Side-chain swaps in a nanobody against precorrin-2 C(20)-methyltransferase

The target is precorrin-2 C(20)-methyltransferase from Clostridia.

Target sequence: MRKGKLYGVGVGPGDKELLTLKALRVLKEADIIASPVTKGGGKAAYDIVSEYIKDKKVIEFVMPMSKDHSELRKNYEETANMIAGYLDKGADIAFITLGDVTVYSTYMKVNEIVKDMGFETELIPGITSFCAAAARLNTALCERNEPLVIMPASYELSADLMLLPGTKVFMKAGREADRLCDILRDCGCDAKVYMAERCGMEGERFAYNLEEINMPVGYFTLFIVKQHMAEE

Starting nanobody, numbered sequentially along the chain: EVQLVESGGGLVQPGGSLRLSCTTSTSVLNFDVMGWYRQAPGKQRELVASIFITGKINYADSMKGRFTISRDNARNTVFLEMNNLTTEDTAVYYCNAFNIPPWGGAQDYWGQGTQVTVSS

Backbone model:
Amino acid sequence: MRKGKLYGVGVGPGDKELLTLKALRVLKEADIIASPVTKGGGKAAYDIVSEYIKDKKVIEFVMPMSKDHSELRKNYEETANMIAGYLDKGADIAFITLGDVTVYSTYMKVNEIVKDMGFETELIPGITSFCAAAARLNTALCERNEPLVIMPASYELSADLMLLPGTKVFMKAGREADRLCDILRDCGCDAKVYMAERCGMEGERFAYNLEEINMPVGYFTLFIVKQHMAEE
Amino acid sequence: EVQLVESGGGLVQPGGSLRLSCTTSTSVLNFDVMGWYRQAPGKQRELVASIFITGKINYADSMKGRFTISRDNARNTVFLEMNNLTTEDTAVYYCNAFNIPPWGGAQDYWGQGTQVTVSS
Repeated sequence: MRKGKLYGVGVGPGDKELLTLKALRVLKEADIIASPVTKGGGKAAYDIVSEYIKDKKVIEFVMPMSKDHSELRKNYEETANMIAGYLDKGADIAFITLGDVTVYSTYMKVNEIVKDMGFETELIPGITSFCAAAARLNTALCERNEPLVIMPASYELSADLMLLPGTKVFMKAGREADRLCDILRDCGCDAKVYMAERCGMEGERFAYNLEEINMPVGYFTLFIVKQHMAEE
Repeated sequence: EVQLVESGGGLVQPGGSLRLSCTTSTSVLNFDVMGWYRQAPGKQRELVASIFITGKINYADSMKGRFTISRDNARNTVFLEMNNLTTEDTAVYYCNAFNIPPWGGAQDYWGQGTQVTVSS
């Protein structure tokens, strides 16, 4: 029996030229495109690839912003069941994800359910938002033996973490940005702070220090905070 | 209401041929994939062949080129041509149509089935 395969496809963070050749090939070969849609109708991943998938059936899945774990799990199971319906019929599906598919993607919850159902899955990496942002800011993301720590902006911070040498990346800042800026002002650290909003997309903004940051900022906002080790 | 009506089943001798038809009450282009399944007595329903809206075709491995699926968009009909039949092909054959519309959940439509009996 020939069953379809599910591909999780990272499409990069905004700049259409950051779509990988492998992602493009998988999108063109898939029978069905699965696209996440926010409750407000946002289609960031779709907008990156739309010109390459004009001839494809696109099925849309609303990704809930609920904090209720049982409601989230029910949504992921319903999504997986609909995907499995196509896979049972022998259709290959490419599920597109903004940035890289393995970095804080809710798609991975759906992927595990489909895999547990016995279907074949494959993940196609994409360019992460923080790599694209560091490139646009023309700065090294991380250097030498200094650690790189990547976390959502909603993560509960400690003073010890803020003083750790290296690079901290705070993703998906949105409404947490004010709190994060207050923490950065109060930490007493000599850190270099960058902000990127909607990098590679229409309306992109960058800041090279805390003073340049104009609130409010949107969901597609990240901070890069660099605390260099003392160098001789 | 979407309706799928199968026809063309019947009794045939081993080595014979049959052509099954599935006519839909709506355009075949409303479905992402259509296909034929079969269920022998005491067995689970299994996929025989499917045809996607794009024209891509998928066959179960056991059909080995004996079966051909096709779609006539003007007649809203999907066909299954079955050649060199054996007694192992005796089953009820079901037409299936599947899609997920933009505004809702999966739509999975089945016909009532047509009996194919291969016997001396």

Nothing here was measured: every structure and every effect on binding is a model's prediction.

Problem 1. What happens when binder Gly105, in CDR3, is swapped to Arg?

Solution. Predicted binding is about the same. Gly105 only grazes target Met82, and Arg finds no lasting partner. Binder Trp103 comes to rest on target Val62 without evident benefit, so the starting design remains the parent sequence, the best so far and the basis for the next step.

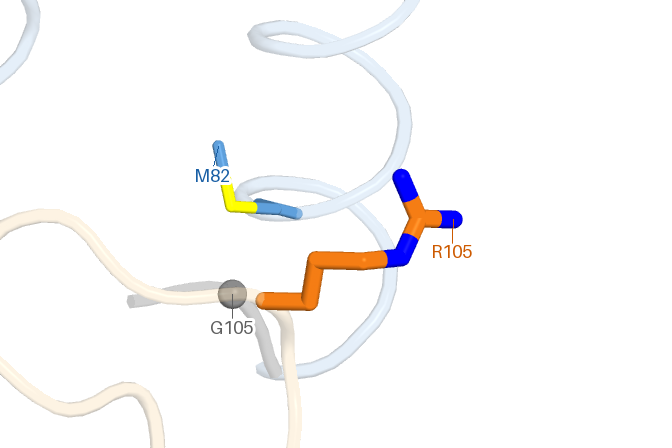
Binder Gly105 to Arg near target Met82, with the old residue gray, the new one orange and target residues blue. Here and below, any dashes link polar atoms that lie close in one sampled model; the text follows the consensus of the predictions, so the two can differ.

Problem 2. How does Phe52 to Tyr, in the binder's CDR2, compare with the parent sequence?

Solution. It underperforms in silico and is dropped. Phe52 lies against target Lys89, Gly90 and Ala91, whereas the variant cannot be placed reliably. There may be too little room for the added hydroxyl.

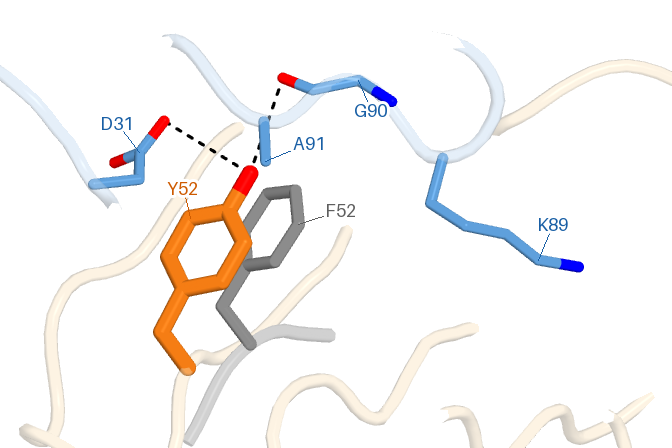
Binder Phe52 to Tyr beside target Asp31, Lys89, Gly90 and Ala91.

Problem 3. What is the effect of Asp108 to Trp in the binder's CDR3?

Solution. The swap is predicted to weaken binding, so Asp stays. Asp108 forms a salt bridge with target Lys89, which a neutral indole cannot do. The variant's binding mode is uncertain, but lost charge and added bulk are plausible causes.

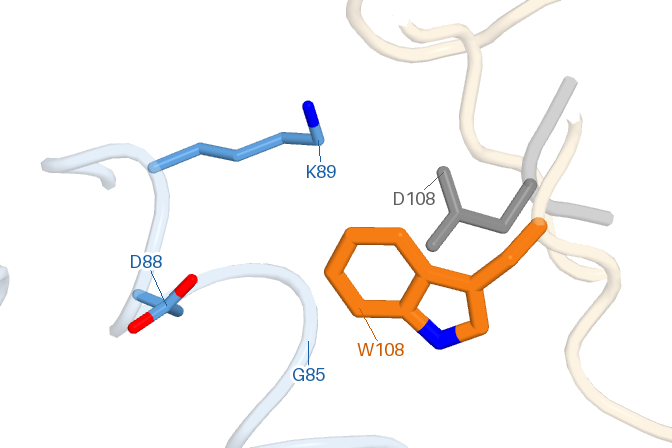
Binder Asp108 to Trp with target Gly85, Asp88 and Lys89.

Problem 4. This step takes binder Asp32, in CDR1, to Ile. How does it fare?

Solution. It is computed to be unfavorable and is set aside. Asp32 nestles against target Lys57 and Tyr86, making a salt bridge to the lysine and a hydrogen bond to the tyrosine. The hydrocarbon side chain of Ile can supply neither, which may be why no dependable complex emerges.

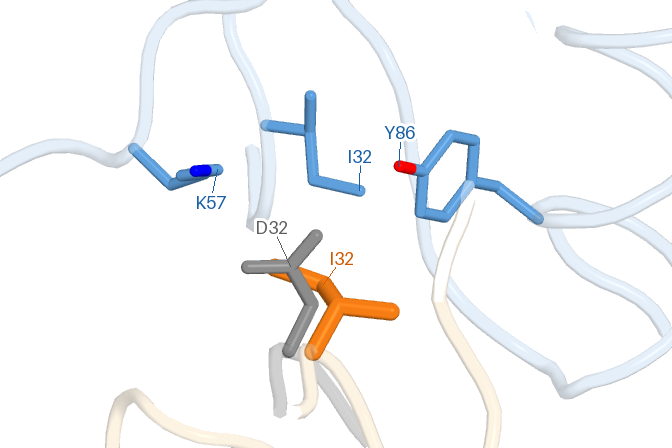
Binder Asp32 to Ile with the target's Ile32, Lys57 and Tyr86.

Problem 5. What about binder Asp32 to His?

Solution. His also underperforms the parent sequence in silico, and Asp is retained. The variant's position on the target is unresolved. His can form hydrogen bonds, but it is larger and mostly neutral, so it probably cannot replace a carboxylate between target Lys57 and Tyr86.

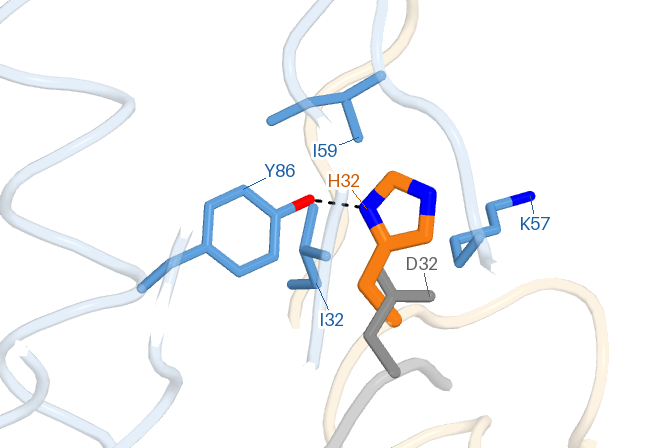
Binder Asp32 to His with the target's Ile32, Lys57, Ile59 and Tyr86.

Problem 6. Back in CDR2, what does binder Phe52 to Ile do?

Solution. It is predicted to strengthen binding greatly, and the variant becomes the parent sequence. Where Phe met target Lys89, Gly90 and Ala91, Ile sits against Asp31 and Ala91. Binder Leu47 now reaches target Lys89 and binder Asn58 hydrogen-bonds to the backbone of target Gly90, although binder Ile100 loses its backbone hydrogen bond to target Lys57. Together with the Tyr result, this suggests that a side chain smaller than an aromatic ring lets its neighbors settle closer.

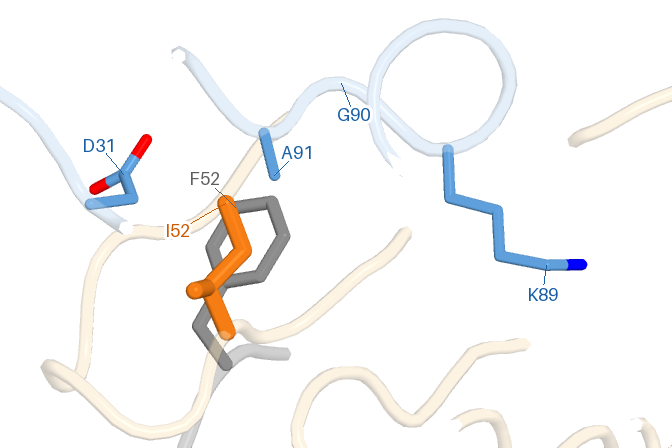
Binder Phe52 to Ile beside target Asp31, Lys89, Gly90 and Ala91.

Problem 7. What follows from Trp103 to Gly in the binder's CDR3?

Solution. The swap is computed to be favorable and is carried forward with Ile52. Neither Trp nor Gly holds a persistent contact with the target, but the backbone of binder Ile100 regains its hydrogen bond to target Lys57. The benefit seems indirect, perhaps from a less bulky, more flexible loop.

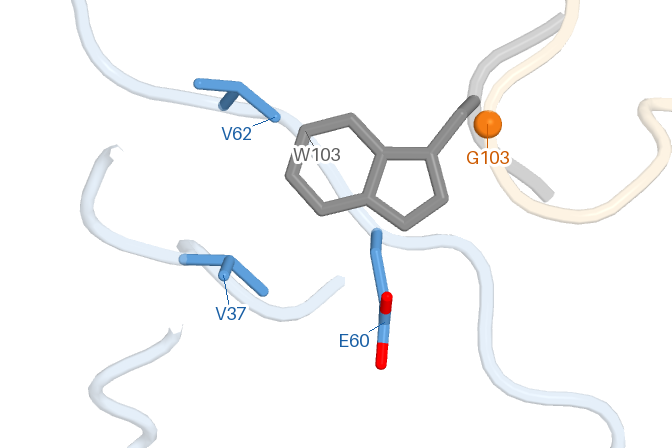
Binder Trp103 to Gly with target Val37, Glu60 and Val62.

Problem 8. How does the binder respond to Val33 to Glu in CDR1?

Solution. Predicted binding weakens sharply, and the swap is discarded. Val33 rests on target Lys89, while the Glu variant has no trustworthy placement. An acid near lysine sounds attractive, but lysine also has a long hydrocarbon stem, which a compact nonpolar neighbor may suit better.

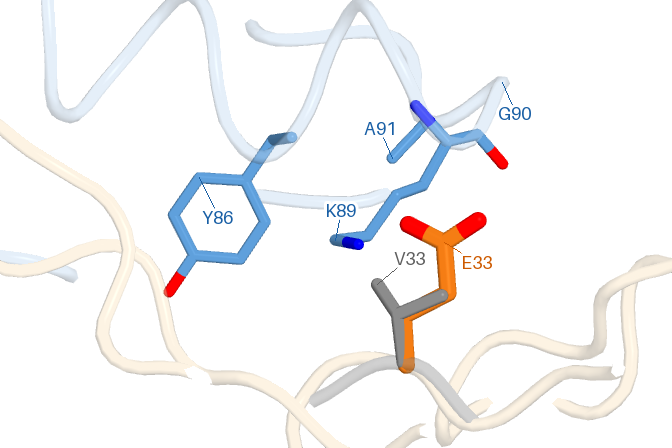
Binder Val33 to Glu, overlaid on the parent sequence's pose, with target Tyr86, Lys89, Gly90 and Ala91.

Problem 9. In CDR3, what comes of binder Phe98 to Trp?

Solution. The swap is computed to be roughly neutral, so Phe stays. Either ring covers target Gly85, Tyr86 and Lys89 on a helix. Binder Ile52 gains contact with target Gly90, but binder Leu47 leaves target Lys89, and binder Ser50 and Asn58 lose their hydrogen bonds to the target backbone. The larger ring appears to fit at some cost to its surroundings.

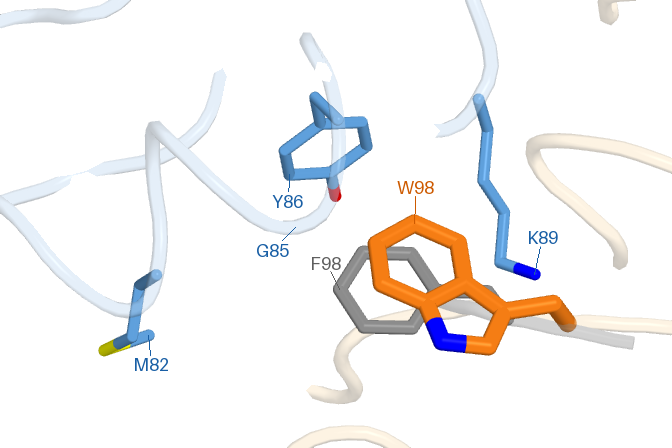
Binder Phe98 to Trp with target Met82, Gly85, Tyr86 and Lys89.

Problem 10. How does binder Val33 to Asp, in CDR1, turn out?

Solution. It underperforms in silico and is not kept. Asp preserves Val's contact with target Lys89 and adds a salt bridge to it. However, binder Tyr37 loses its hydrogen bond to that lysine, and binder Asn58 loses both its hydrogen bond and its packing with target Gly90. The new charge pair apparently does not repay what it displaces.

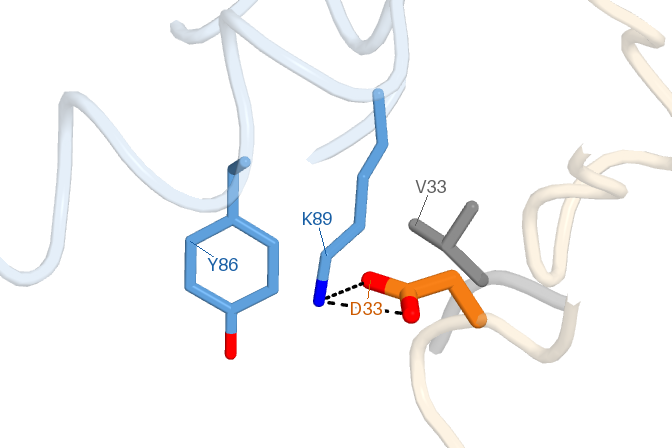
Binder Val33 to Asp with target Tyr86 and Lys89.

Problem 11. And what of binder Val33 to Met?

Solution. Met is computed to be unfavorable, leaving Val in place. It extends beyond target Lys89 to Tyr86 and Ala91, and the nanobody shifts. Binder Thr54 meets target Lys56, while the binder's own Lys56 touches target Asp31 and hydrogen-bonds to the backbone of target Glu29. Meanwhile binder Tyr37, Leu47 and Ser50 lose interactions with target Lys89, suggesting that the longer side chain pries them away.

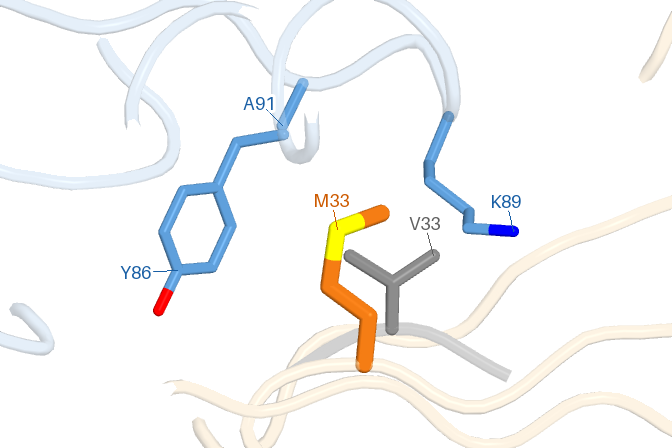
Binder Val33 to Met with target Tyr86, Lys89 and Ala91.

Problem 12. This step changes binder Asn58 to His in CDR2. What is the result?

Solution. The variant is about level with the parent sequence in silico and is not adopted. Asn touches target Gly90 and hydrogen-bonds to its backbone, whereas His packs and hydrogen-bonds with target Arg2 and Asp31. Binder Tyr37 moves its hydrogen bond from target Lys89 to the backbone of Asp88, and binder Leu47 leaves target Met1 and Lys89. With added contacts from binder Lys56 and Asn96, gains and losses seem to cancel.

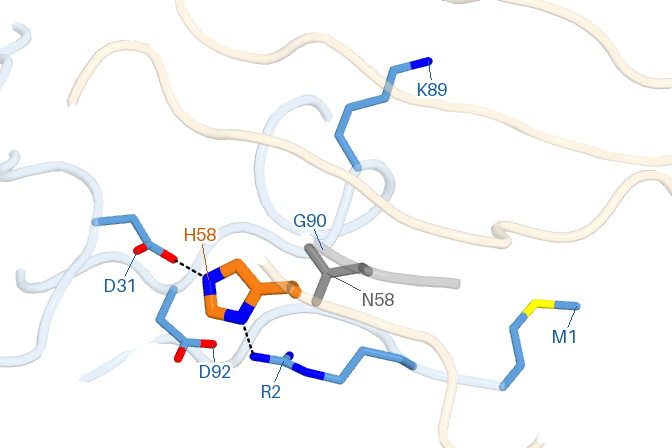
Binder Asn58 to His among target Met1, Arg2, Asp31, Lys89, Gly90 and Asp92.

Problem 13. What does Asp32 to Gln do in the binder's CDR1?

Solution. It is predicted to weaken binding severely, so Asp remains. No convincing arrangement of the complex is found. Gln is polar but longer and uncharged, and as with Ile and His, the likely cost is Asp's salt bridge to target Lys57 and its fit against Tyr86.

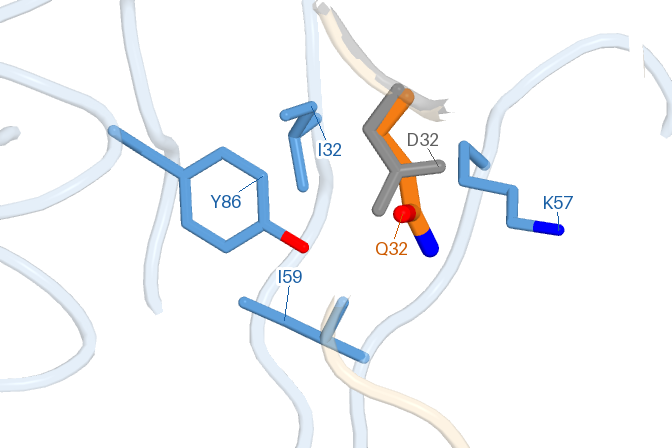
Binder Asp32 to Gln with the target's Ile32, Lys57, Ile59 and Tyr86.

Problem 14. How does binder Asn99 to Tyr, in CDR3, perform?

Solution. The parent sequence outperforms it in silico and stands. Both residues merely brush target Tyr86, so local contacts do not explain the result. The cost may lie elsewhere: binder Lys56 gains packing with target Asp31, but binder Thr54 loses its hold on that residue, and binder Ile100 loses its backbone hydrogen bond to target Lys57.

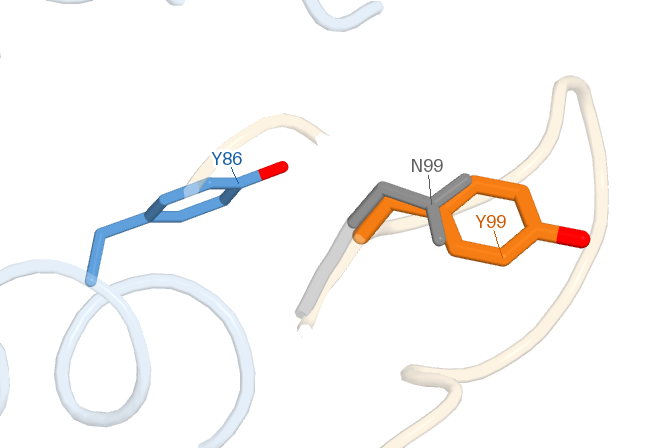
Binder Asn99 to Tyr near target Tyr86.

Problem 15. What happens with Phe98 to Arg in the binder's CDR3?

Solution. The swap is computed to be strongly unfavorable and is rejected. Phe lies across target Gly85, Tyr86 and Lys89, while the variant cannot be positioned with confidence. Since Trp is tolerated, this patch probably favors an aromatic face, and Arg may also be repelled by target Lys89.

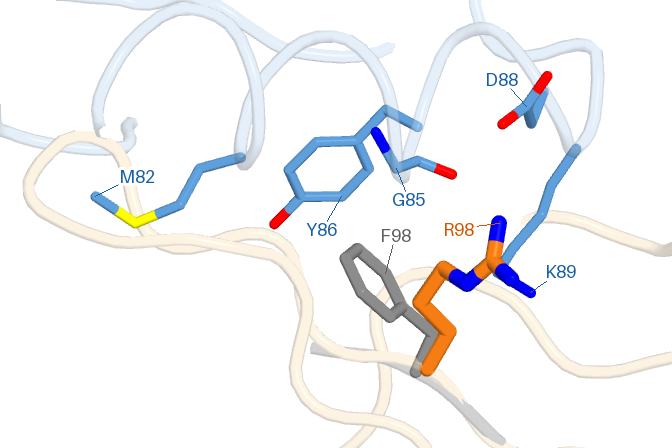
Binder Phe98 to Arg, overlaid on the parent sequence's pose, with target Met82, Gly85, Tyr86, Asp88 and Lys89.

Problem 16. What is the effect of binder Ile100 to Thr in CDR3?

Solution. Thr outperforms Ile in silico and is kept. Ile leans on target Ile59, Met82 and Tyr86, with its backbone hydrogen-bonded to Lys57 and Tyr86. Thr retains only the Ile59 contact and the backbone bond to Tyr86, but adds a side-chain hydrogen bond to that tyrosine, while binder Ala106 takes over against target Met82. Having both a methyl and a hydroxyl may suit this partly polar spot.

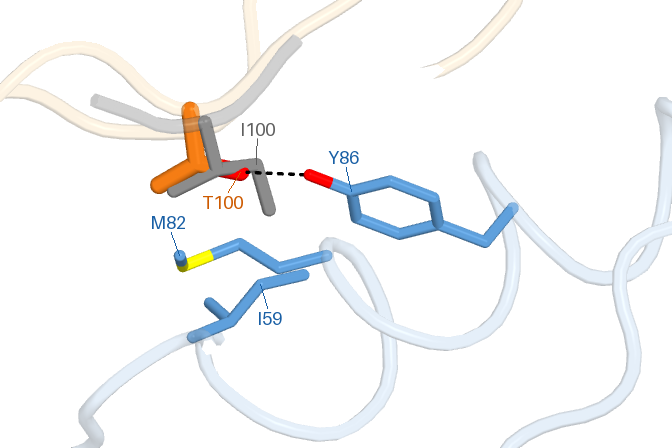
Binder Ile100 to Thr with target Ile59, Met82 and Tyr86.

The best design overall combines Phe52 to Ile, Trp103 to Gly and Ile100 to Thr. It far outperforms the starting nanobody in silico, and its interface is predicted with confidence.

Final sequence: EVQLVESGGGLVQPGGSLRLSCTTSTSVLNFDVMGWYRQAPGKQRELVASIIITGKINYADSMKGRFTISRDNARNTVFLEMNNLTTEDTAVYYCNAFNTPPGGGAQDYWGQGTQVTVSS

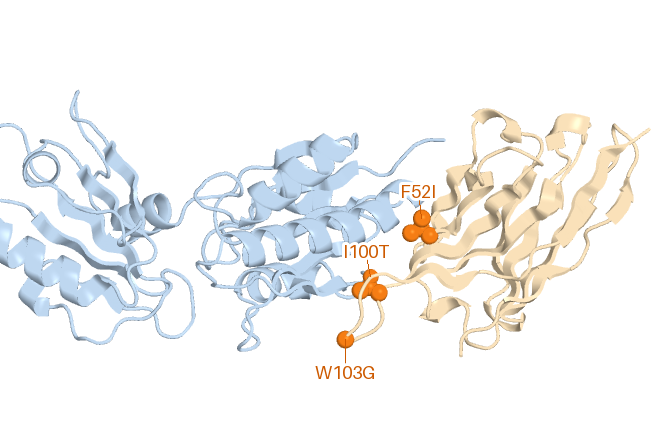
The whole final complex, with the target pale blue, the binder pale orange and the side chains that differ from the start as orange spheres.

The predictions favor a binder that surrounds target Lys89. Binder Val33, Leu47 and Phe98 give it nonpolar surfaces, Tyr37 and Asn96 hydrogen-bond to it, Ser50 bonds to its backbone, and Asp108 pairs with its charge. Binder position 33 does best with compact Val, position 98 with an aromatic ring and position 108 with its acid. Around target Tyr86, the preferred binder residues are Asp32, which also pairs with target Lys57, and a small hydroxyl-bearing residue, Thr100. In CDR2, aliphatic Ile52 is favored against target Asp31 and Ala91, alongside binder Thr54, which hydrogen-bonds to target Asp31, and binder Lys56, which forms salt bridges with target Asp31 and Asp92.

On the binder, the predictions argue against removing the acids at 32 and 108, placing an acidic or longer side chain at 33, putting Arg at 98, or using bulky aromatics at 52, 99 and 103. They also suggest judging any new contact by what it disturbs, especially around target Lys89.